Substitutions in a minibinder against a TetR family regulator

The target is a TetR family transcriptional regulator from Pseudomonadota.

Target sequence: MDAMQKRQVSARTLRQSLAKKNSETTDKGLERARAILDAARDIFASEGFAALSMRSVAARVGVSLSTVQHYYRSKEALLEALLVYTLESYQAAIDRITGEMAGASRLEQFAAAVDVLIDVIRAPLTRGVFVEIWALANRHAYAARIVKDMQNRERRTLYRLIRGLNEAISDKEYEQRAALIAAQLEGVMMRVALRGVHPAEAQRLAAAARQSFIRLATEP

Starting binder sequence: MKEKEIRELKAAASALEQVIAALDELADTADDGDQEAIYEIIIEVRFVLAVIRAKIKKLERRQ

Backbone model:
Amino acid sequence: MDAMQKRQVSARTLRQSLAKKNSETTDKGLERARAILDAARDIFASEGFAALSMRSVAARVGVSLSTVQHYYRSKEALLEALLVYTLESYQAAIDRITGEMAGASRLEQFAAAVDVLIDVIRAPLTRGVFVEIWALANRHAYAARIVKDMQNRERRTLYRLIRGLNEAISDKEYEQRAALIAAQLEGVMMRVALRGVHPAEAQRLAAAARQSFIRLATEP
Amino acid sequence: MKEKEIRELKAAASALEQVIAALDELADTADDGDQEAIYEIIIEVRFVLAVIRAKIKKLERRQ
Repeated sequence: MDAMQKRQVSARTLRQSLAKKNSETTDKGLERARAILDAARDIFASEGFAALSMRSVAARVGVSLSTVQHYYRSKEALLEALLVYTLESYQAAIDRITGEMAGASRLEQFAAAVDVLIDVIRAPLTRGVFVEIWALANRHAYAARIVKDMQNRERRTLYRLIRGLNEAISDKEYEQRAALIAAQLEGVMMRVALRGVHPAEAQRLAAAARQSFIRLATEP
Repeated sequence: MKEKEIRELKAAASALEQVIAALDELADTADDGDQEAIYEIIIEVRFVLAVIRAKIKKLERRQ
């Protein structure tokens, strides 16, 4: 995920955090809340849920435990916030690339968004977050709810990008195609997350996925 | 003069596509930390490329 999109998404997510705890907090408060979420996401993605704690996040950021607790009251609240933060950063990247292409056709905008999404799912941070949350969701109802919400958001974003690209395809059919594209993105991510996957194999799968997404968006 | 500008912008877009390809290849052999940074750079280059392509289309319509 790119750093500029992190700043845009961070502001929205951080405003929600600050409104919860202290709506009068300045830019320094926003910066600290973002640093806490970044650290939490890094620990979650690279070391897993068991390593994620209010104390481990505080140590990583260089602040007191009570400072972290000021922004996030529990490990579960922190987990939900970091996952929303992550999803909003993907949404911001899609919004930015399509916005920079406002004069281009919707198909061109979709293709550019697909290129960004494929880069995102190949990044170690993204795959670490998704592998870890899927494992947690298998055992815990609250994590399963978060995953379901994330999947619904992704599906809605893809639907918005593809609906109407082919007038012969109904909106209901496009909902199903958006779900299939989302599922293929997750499948590609899981395949490239495996240690020892050859770079050429990962590249071929990514290229095939790109073509599949374009066909799903445009062909009857 | 617009024709020269269009040609130069197309050349810049082609160069950026080559940069993306080279960075993608580099990412294939990088450790996780370097991979993350490389993908962040690739995405930023895609944003720049999008801006350039939009300018090209705008100039072509005014031709």

All structures and changes in binding described here are predictions, not measurements.

Mutant 1. What happens when the binder has leucine in place of Glu36, valine in place of Glu44 and leucine in place of Arg61?

Prediction: Computed binding goes down sharply, so the starting design remains the parent, the best design so far. Glu36 hydrogen-bonds to the backbone of target Leu125, Glu44 forms a salt bridge with target Arg96, and Arg61 grazes target Gly103. With all three hydrophobic, the binder cannot be placed reliably, and no single substitution can yet be blamed.

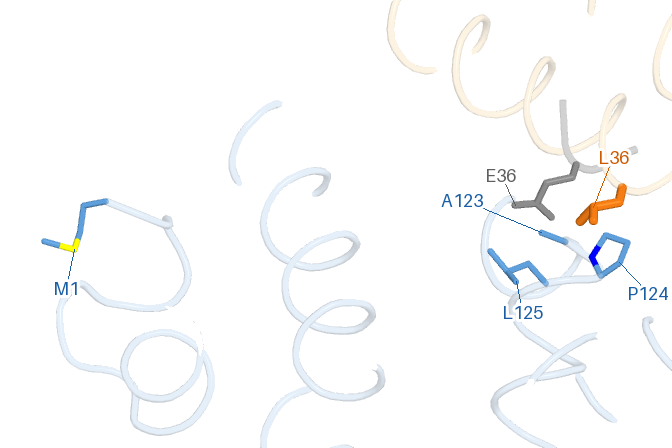
Leucine in place of Glu36 near target Pro124 and Leu125, with the old side chain gray, the new one orange and target residues blue. Each close-up shows one of several predicted models, with close polar atoms joined by dashes; only those that persist from model to model count as bonds in the text.

Mutant 2. How does the binder fare with serine in place of Glu40, histidine in place of Ile42 and asparagine in place of Ala50?

Prediction: It ranks lower. In the parent, Glu40 meets target Asp2, Ile42 brushes target Asp119, and Ala50 rests against target Ile97 and Met101. The mutant's position is uncertain; polar asparagine may suit that greasy patch poorly, but its effect is not isolated.

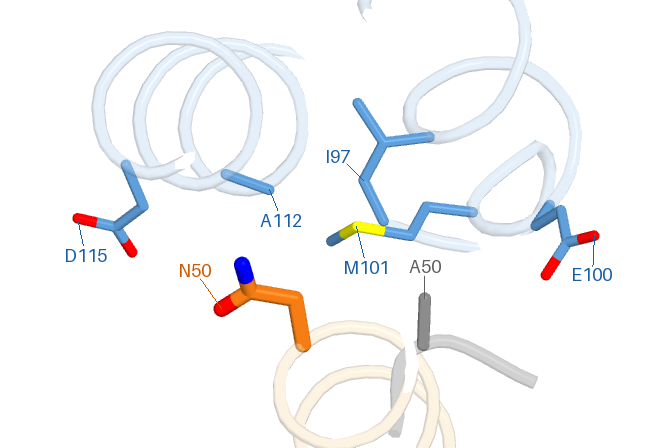
Asparagine in place of Ala50, near target Ile97, Glu100 and Met101.

Mutant 3. What does leucine in place of Glu36 do alone?

Prediction: It brings a large predicted loss, with no dependable bound arrangement. Binder Glu36 lies against target Pro124 and Leu125 and hydrogen-bonds to the latter's backbone. A leucine side chain cannot make that bond, which may explain the loss.

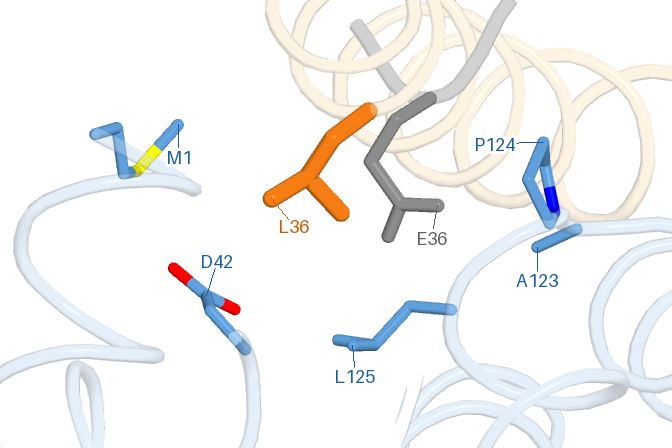
Leucine in place of Glu36, beside target Ala123, Pro124 and Leu125.

Mutant 4. What about glutamine in place of Glu36?

Prediction: Computed binding goes up, and this mutant becomes the parent. Glutamine preserves the contacts with target Pro124 and Leu125, including the backbone hydrogen bond, while binder Asp28 gains a hydrogen bond to target Gln203. Position 36 seems to need a polar tip but no charge.

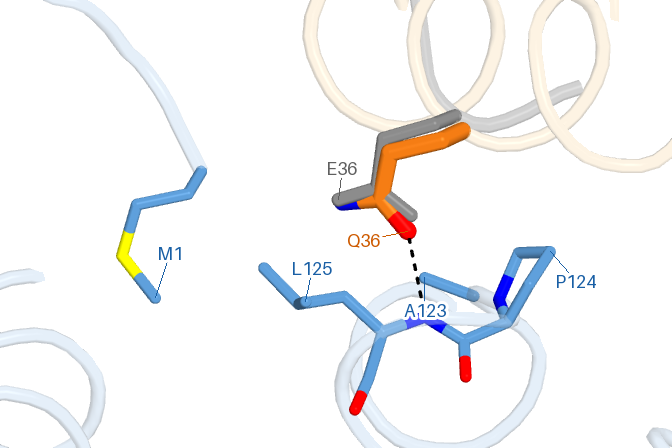
Glutamine in place of Glu36, beside target Pro124 and Leu125.

Mutant 5. What follows from valine in place of Ile43 and aspartate in place of Lys57?

Prediction: The mutant is less likely to bind, by the model. Binder Ile43 leans on target Asp119, whereas the shorter valine only skims that residue and Val116. Binder Lys57 touches target Ala104 and pairs with Glu108, whereas aspartate sets a like charge beside that glutamate. The bond to target Gln203 also disappears. Either substitution could contribute.

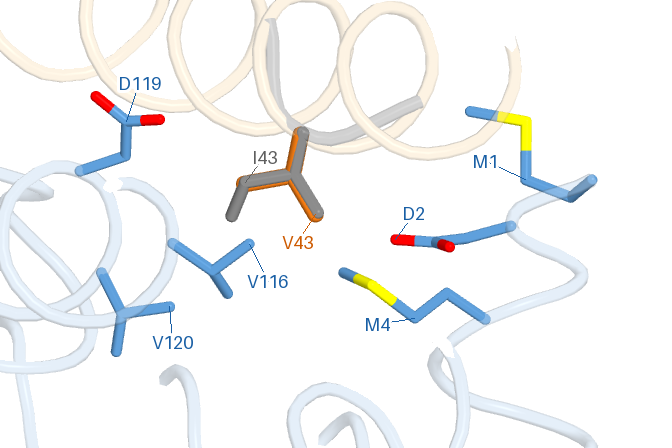
Valine in place of Ile43, near target Val116 and Asp119.

Mutant 6. How does tyrosine in place of Gln35 compare?

Prediction: It ranks far lower than the parent. Binder Gln35 sits against target Pro124, and the mutant has no reliable placement. The ring may be too bulky here, though there are no new contacts to confirm this.

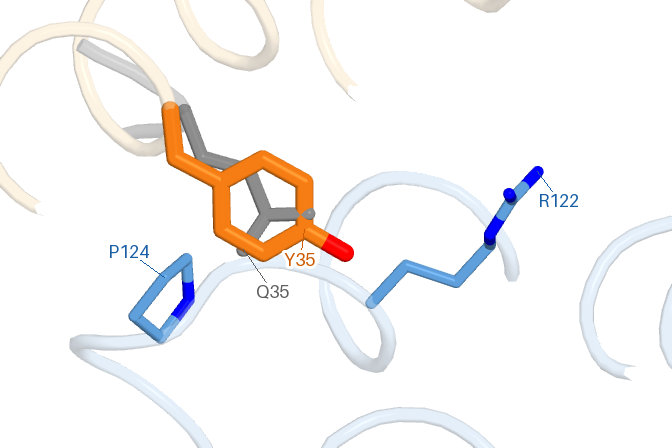
Tyrosine in place of Gln35, near target Arg122 and Pro124.

Mutant 7. What comes of arginine in place of Glu8, threonine in place of Asp24 and leucine in place of Phe47?

Prediction: Computed binding is reduced. Binder position 8 makes no lasting contact either way. Threonine gives up the salt bridge to target Arg122, and leucine reaches target Arg96 and Ile97 but, unlike phenylalanine, misses Ala93. Elsewhere, binder Arg46 gains packing against target Asp119, and binder Asp28 loses its hydrogen bond. The effects cannot be separated.

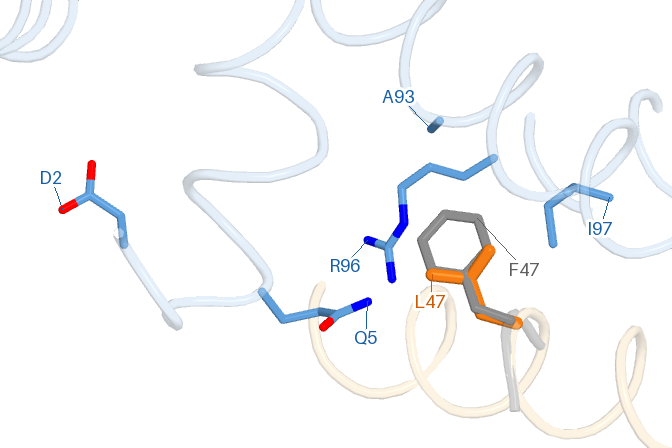
Leucine in place of Phe47, near target Ala93, Arg96 and Ile97.

Mutant 8. What happens with glutamine in place of Val51 and glycine in place of Ala54?

Prediction: The mutant ranks higher and is the new parent. Glutamine keeps valine's contact with target Glu100 and adds a hydrogen bond to it. Glycine, like alanine, grazes that glutamate, and also brushes target Met101. Binder Arg53 and Lys57 now meet target Met101 and Gly103, respectively, while binder Glu44 loses its salt bridge. The new hydrogen bond may help, but the credit belongs to the pair.

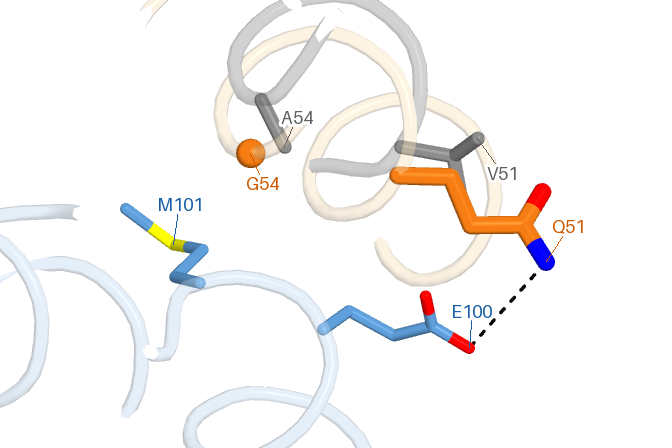
Glutamine in place of Val51 and glycine in place of Ala54, near target Glu100 and Met101.

Mutant 9. What is the effect of leucine in place of Gln63?

Prediction: Computed binding is essentially unchanged, and the parent stays. Neither side chain at this end of the binder makes steady contact with the target.

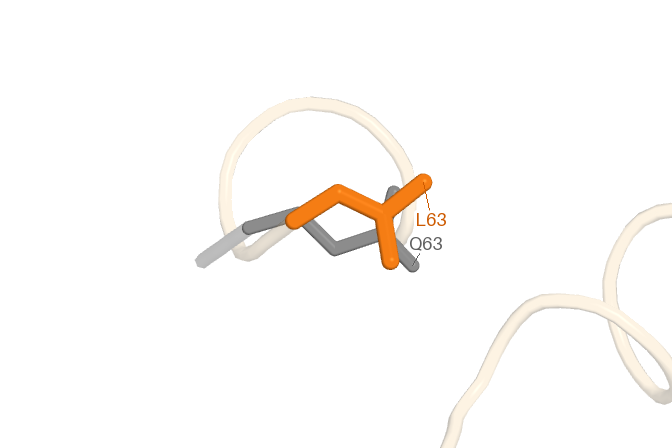
Leucine in place of Gln63, with no target residue close enough to draw.

Mutant 10. How does the binder fare with leucine in place of Asp24, leucine in place of Ile43 and lysine in place of Arg53?

Prediction: It is more likely to bind, by the model, and all three substitutions pass into the parent. Position 43 shifts from target Asp119 to Ala93 and Val116, plausibly better partners for a hydrophobic side chain. Lysine retains the contact with target Met101. Binder Leu24 only grazes target Asp119, giving up aspartate's bonds to target Arg122 and Gln203, and binder Asp28 also leaves Gln203. Better packing may outweigh these losses, though no substitution is tested alone.

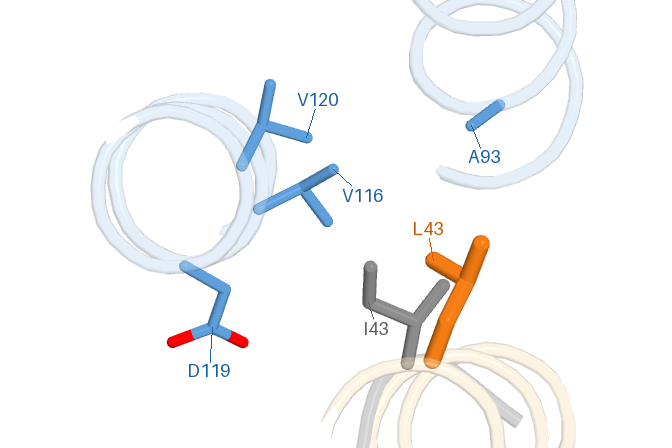
Leucine in place of Ile43, near target Ala93, Val116 and Asp119.

Mutant 11. What about threonine in place of Leu24, leucine in place of Phe47 and alanine in place of Lys57?

Prediction: It ranks about level with the parent, which is kept. Binder position 24 still makes only a glancing contact, leucine at 47 again misses target Ala93, and alanine stays against target Gly103 and Ala104 without lysine's salt bridge to Glu108. The contacts do not explain why these losses cost so little.

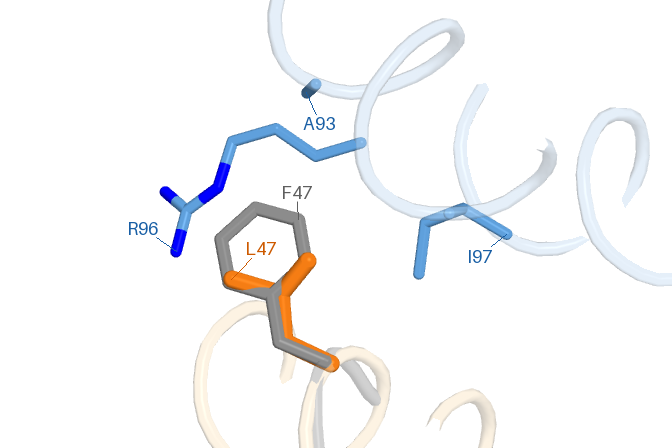
Leucine in place of Phe47, beside target Ala93, Arg96 and Ile97.

Mutant 12. What does asparagine in place of Ala50 do alone?

Prediction: Computed binding falls steeply. Alanine nestles against target Ile97, Glu100 and Met101; asparagine keeps only the hydrophobic partners. Binder Arg46 loses contact with target Val116, although binder Gln51 regains a hydrogen bond to target Glu100 that the current parent lacks. A larger, polar side chain probably fits this patch poorly.

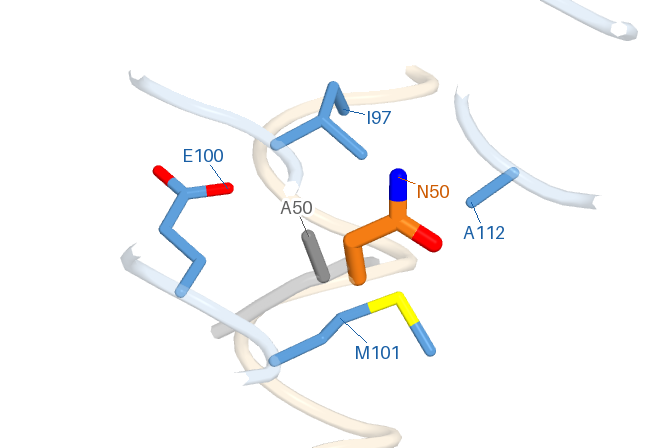
Asparagine in place of Ala50, beside target Ile97, Glu100 and Met101.

Mutant 13. What follows from asparagine in place of Ala22 and proline in place of Asp32?

Prediction: There is no clear predicted gain or loss, so neither is kept. Binder position 22 has no steady target partner. Asp32 lies against target Pro124 and pairs with Arg127, while proline merely brushes Pro124, suggesting that this salt bridge is dispensable.

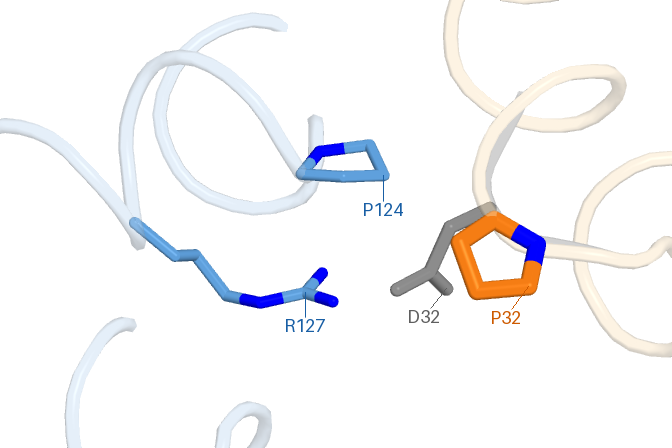
Proline in place of Asp32, near target Pro124 and Arg127.

Mutant 14. How does arginine in place of Lys58 compare?

Prediction: It ranks about the same, and the parent stands. Lysine has no lasting contact and arginine only skims target Glu100, as might be expected at the rim of an interface.

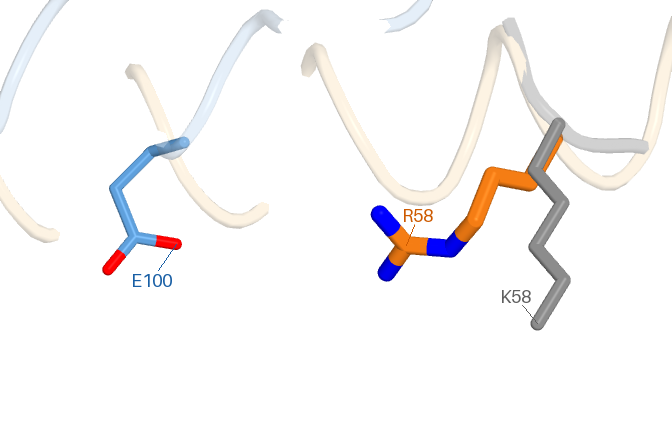
Arginine in place of Lys58, near target Glu100.

Mutant 15. What is the effect of methionine in place of Gln36?

Prediction: Computed binding goes down. Methionine still lies against target Pro124 and Leu125 but lacks the backbone hydrogen bond, and binder Arg46 slips off target Val116. Together with the leucine result, this suggests that packing alone cannot replace that bond.

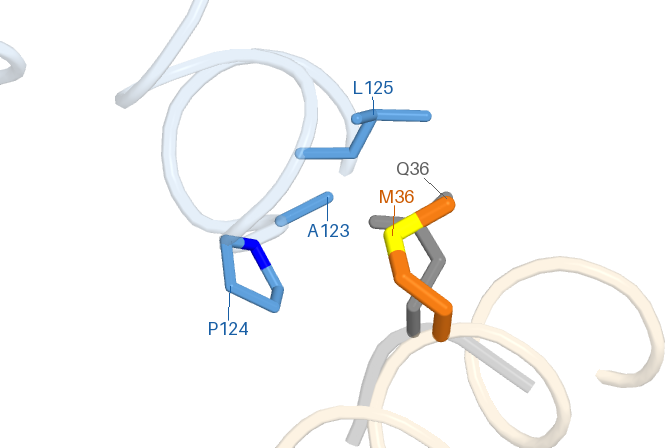
Methionine in place of Gln36, near target Pro124 and Leu125.

Mutant 16. What happens with lysine in place of Arg46, tryptophan in place of Phe47 and leucine in place of Lys53?

Prediction: The mutant is far less likely to bind, by the model. Arginine bridges target Asp115 and Asp119 and touches Val116, whereas lysine pairs only with Asp119. Tryptophan keeps target Arg96 and hydrogen-bonds to Glu100 but leaves Ala93 and Ile97. Leucine loses target Met101. Binder Leu43 and Lys57 also lose some packing, and new salt bridges to target Arg96 and Arg195 apparently fail to compensate. Any of the three substitutions could be responsible.

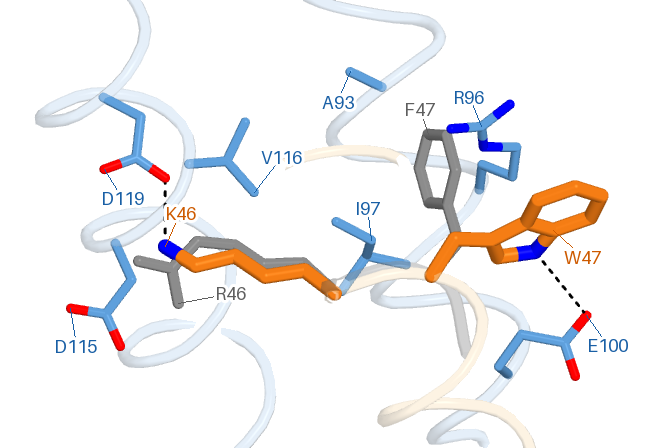
Lysine in place of Arg46 and tryptophan in place of Phe47, near target Arg96, Glu100, Asp115 and Asp119.

The best design is mutant 10, which ranks far higher than the start and has a confidently predicted interface. It carries the new residues Leu24, Gln36, Leu43, Gln51, Gly54 and Lys53.

Final binder sequence: MKEKEIRELKAAASALEQVIAALLELADTADDGDQQAIYEIILEVRFVLAQIKGKIKKLERRQ

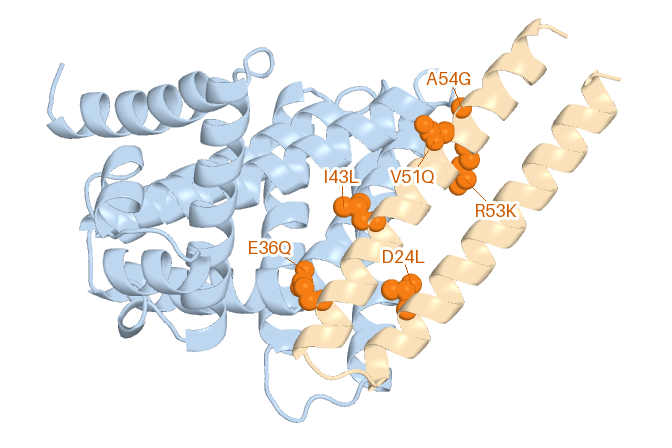
The final complex, with the target pale blue, the binder pale orange and side chains that differ from the start as orange spheres.

The predictions favor an interface carried mainly by the binder's second helix. Single substitutions give the clearest advice: glutamine at 36 to hydrogen-bond with the backbone of target Leu125, glutamine at 35 against target Pro124, and a small alanine at 50 against target Ile97 and Met101.

Combined substitutions point more tentatively to leucine at 43 against target Ala93 and Val116, arginine at 46 spanning target Asp115 and Asp119, phenylalanine at 47 over target Ala93, Arg96 and Ile97, and glutamine at 51 beside target Glu100. Salt bridges from binder positions 24, 32, 44 and 57 appear less important. The predictions disfavor hydrophobic side chains at 36, tyrosine at 35, asparagine at 50 and, less certainly, a negative charge at 57 facing target Glu108.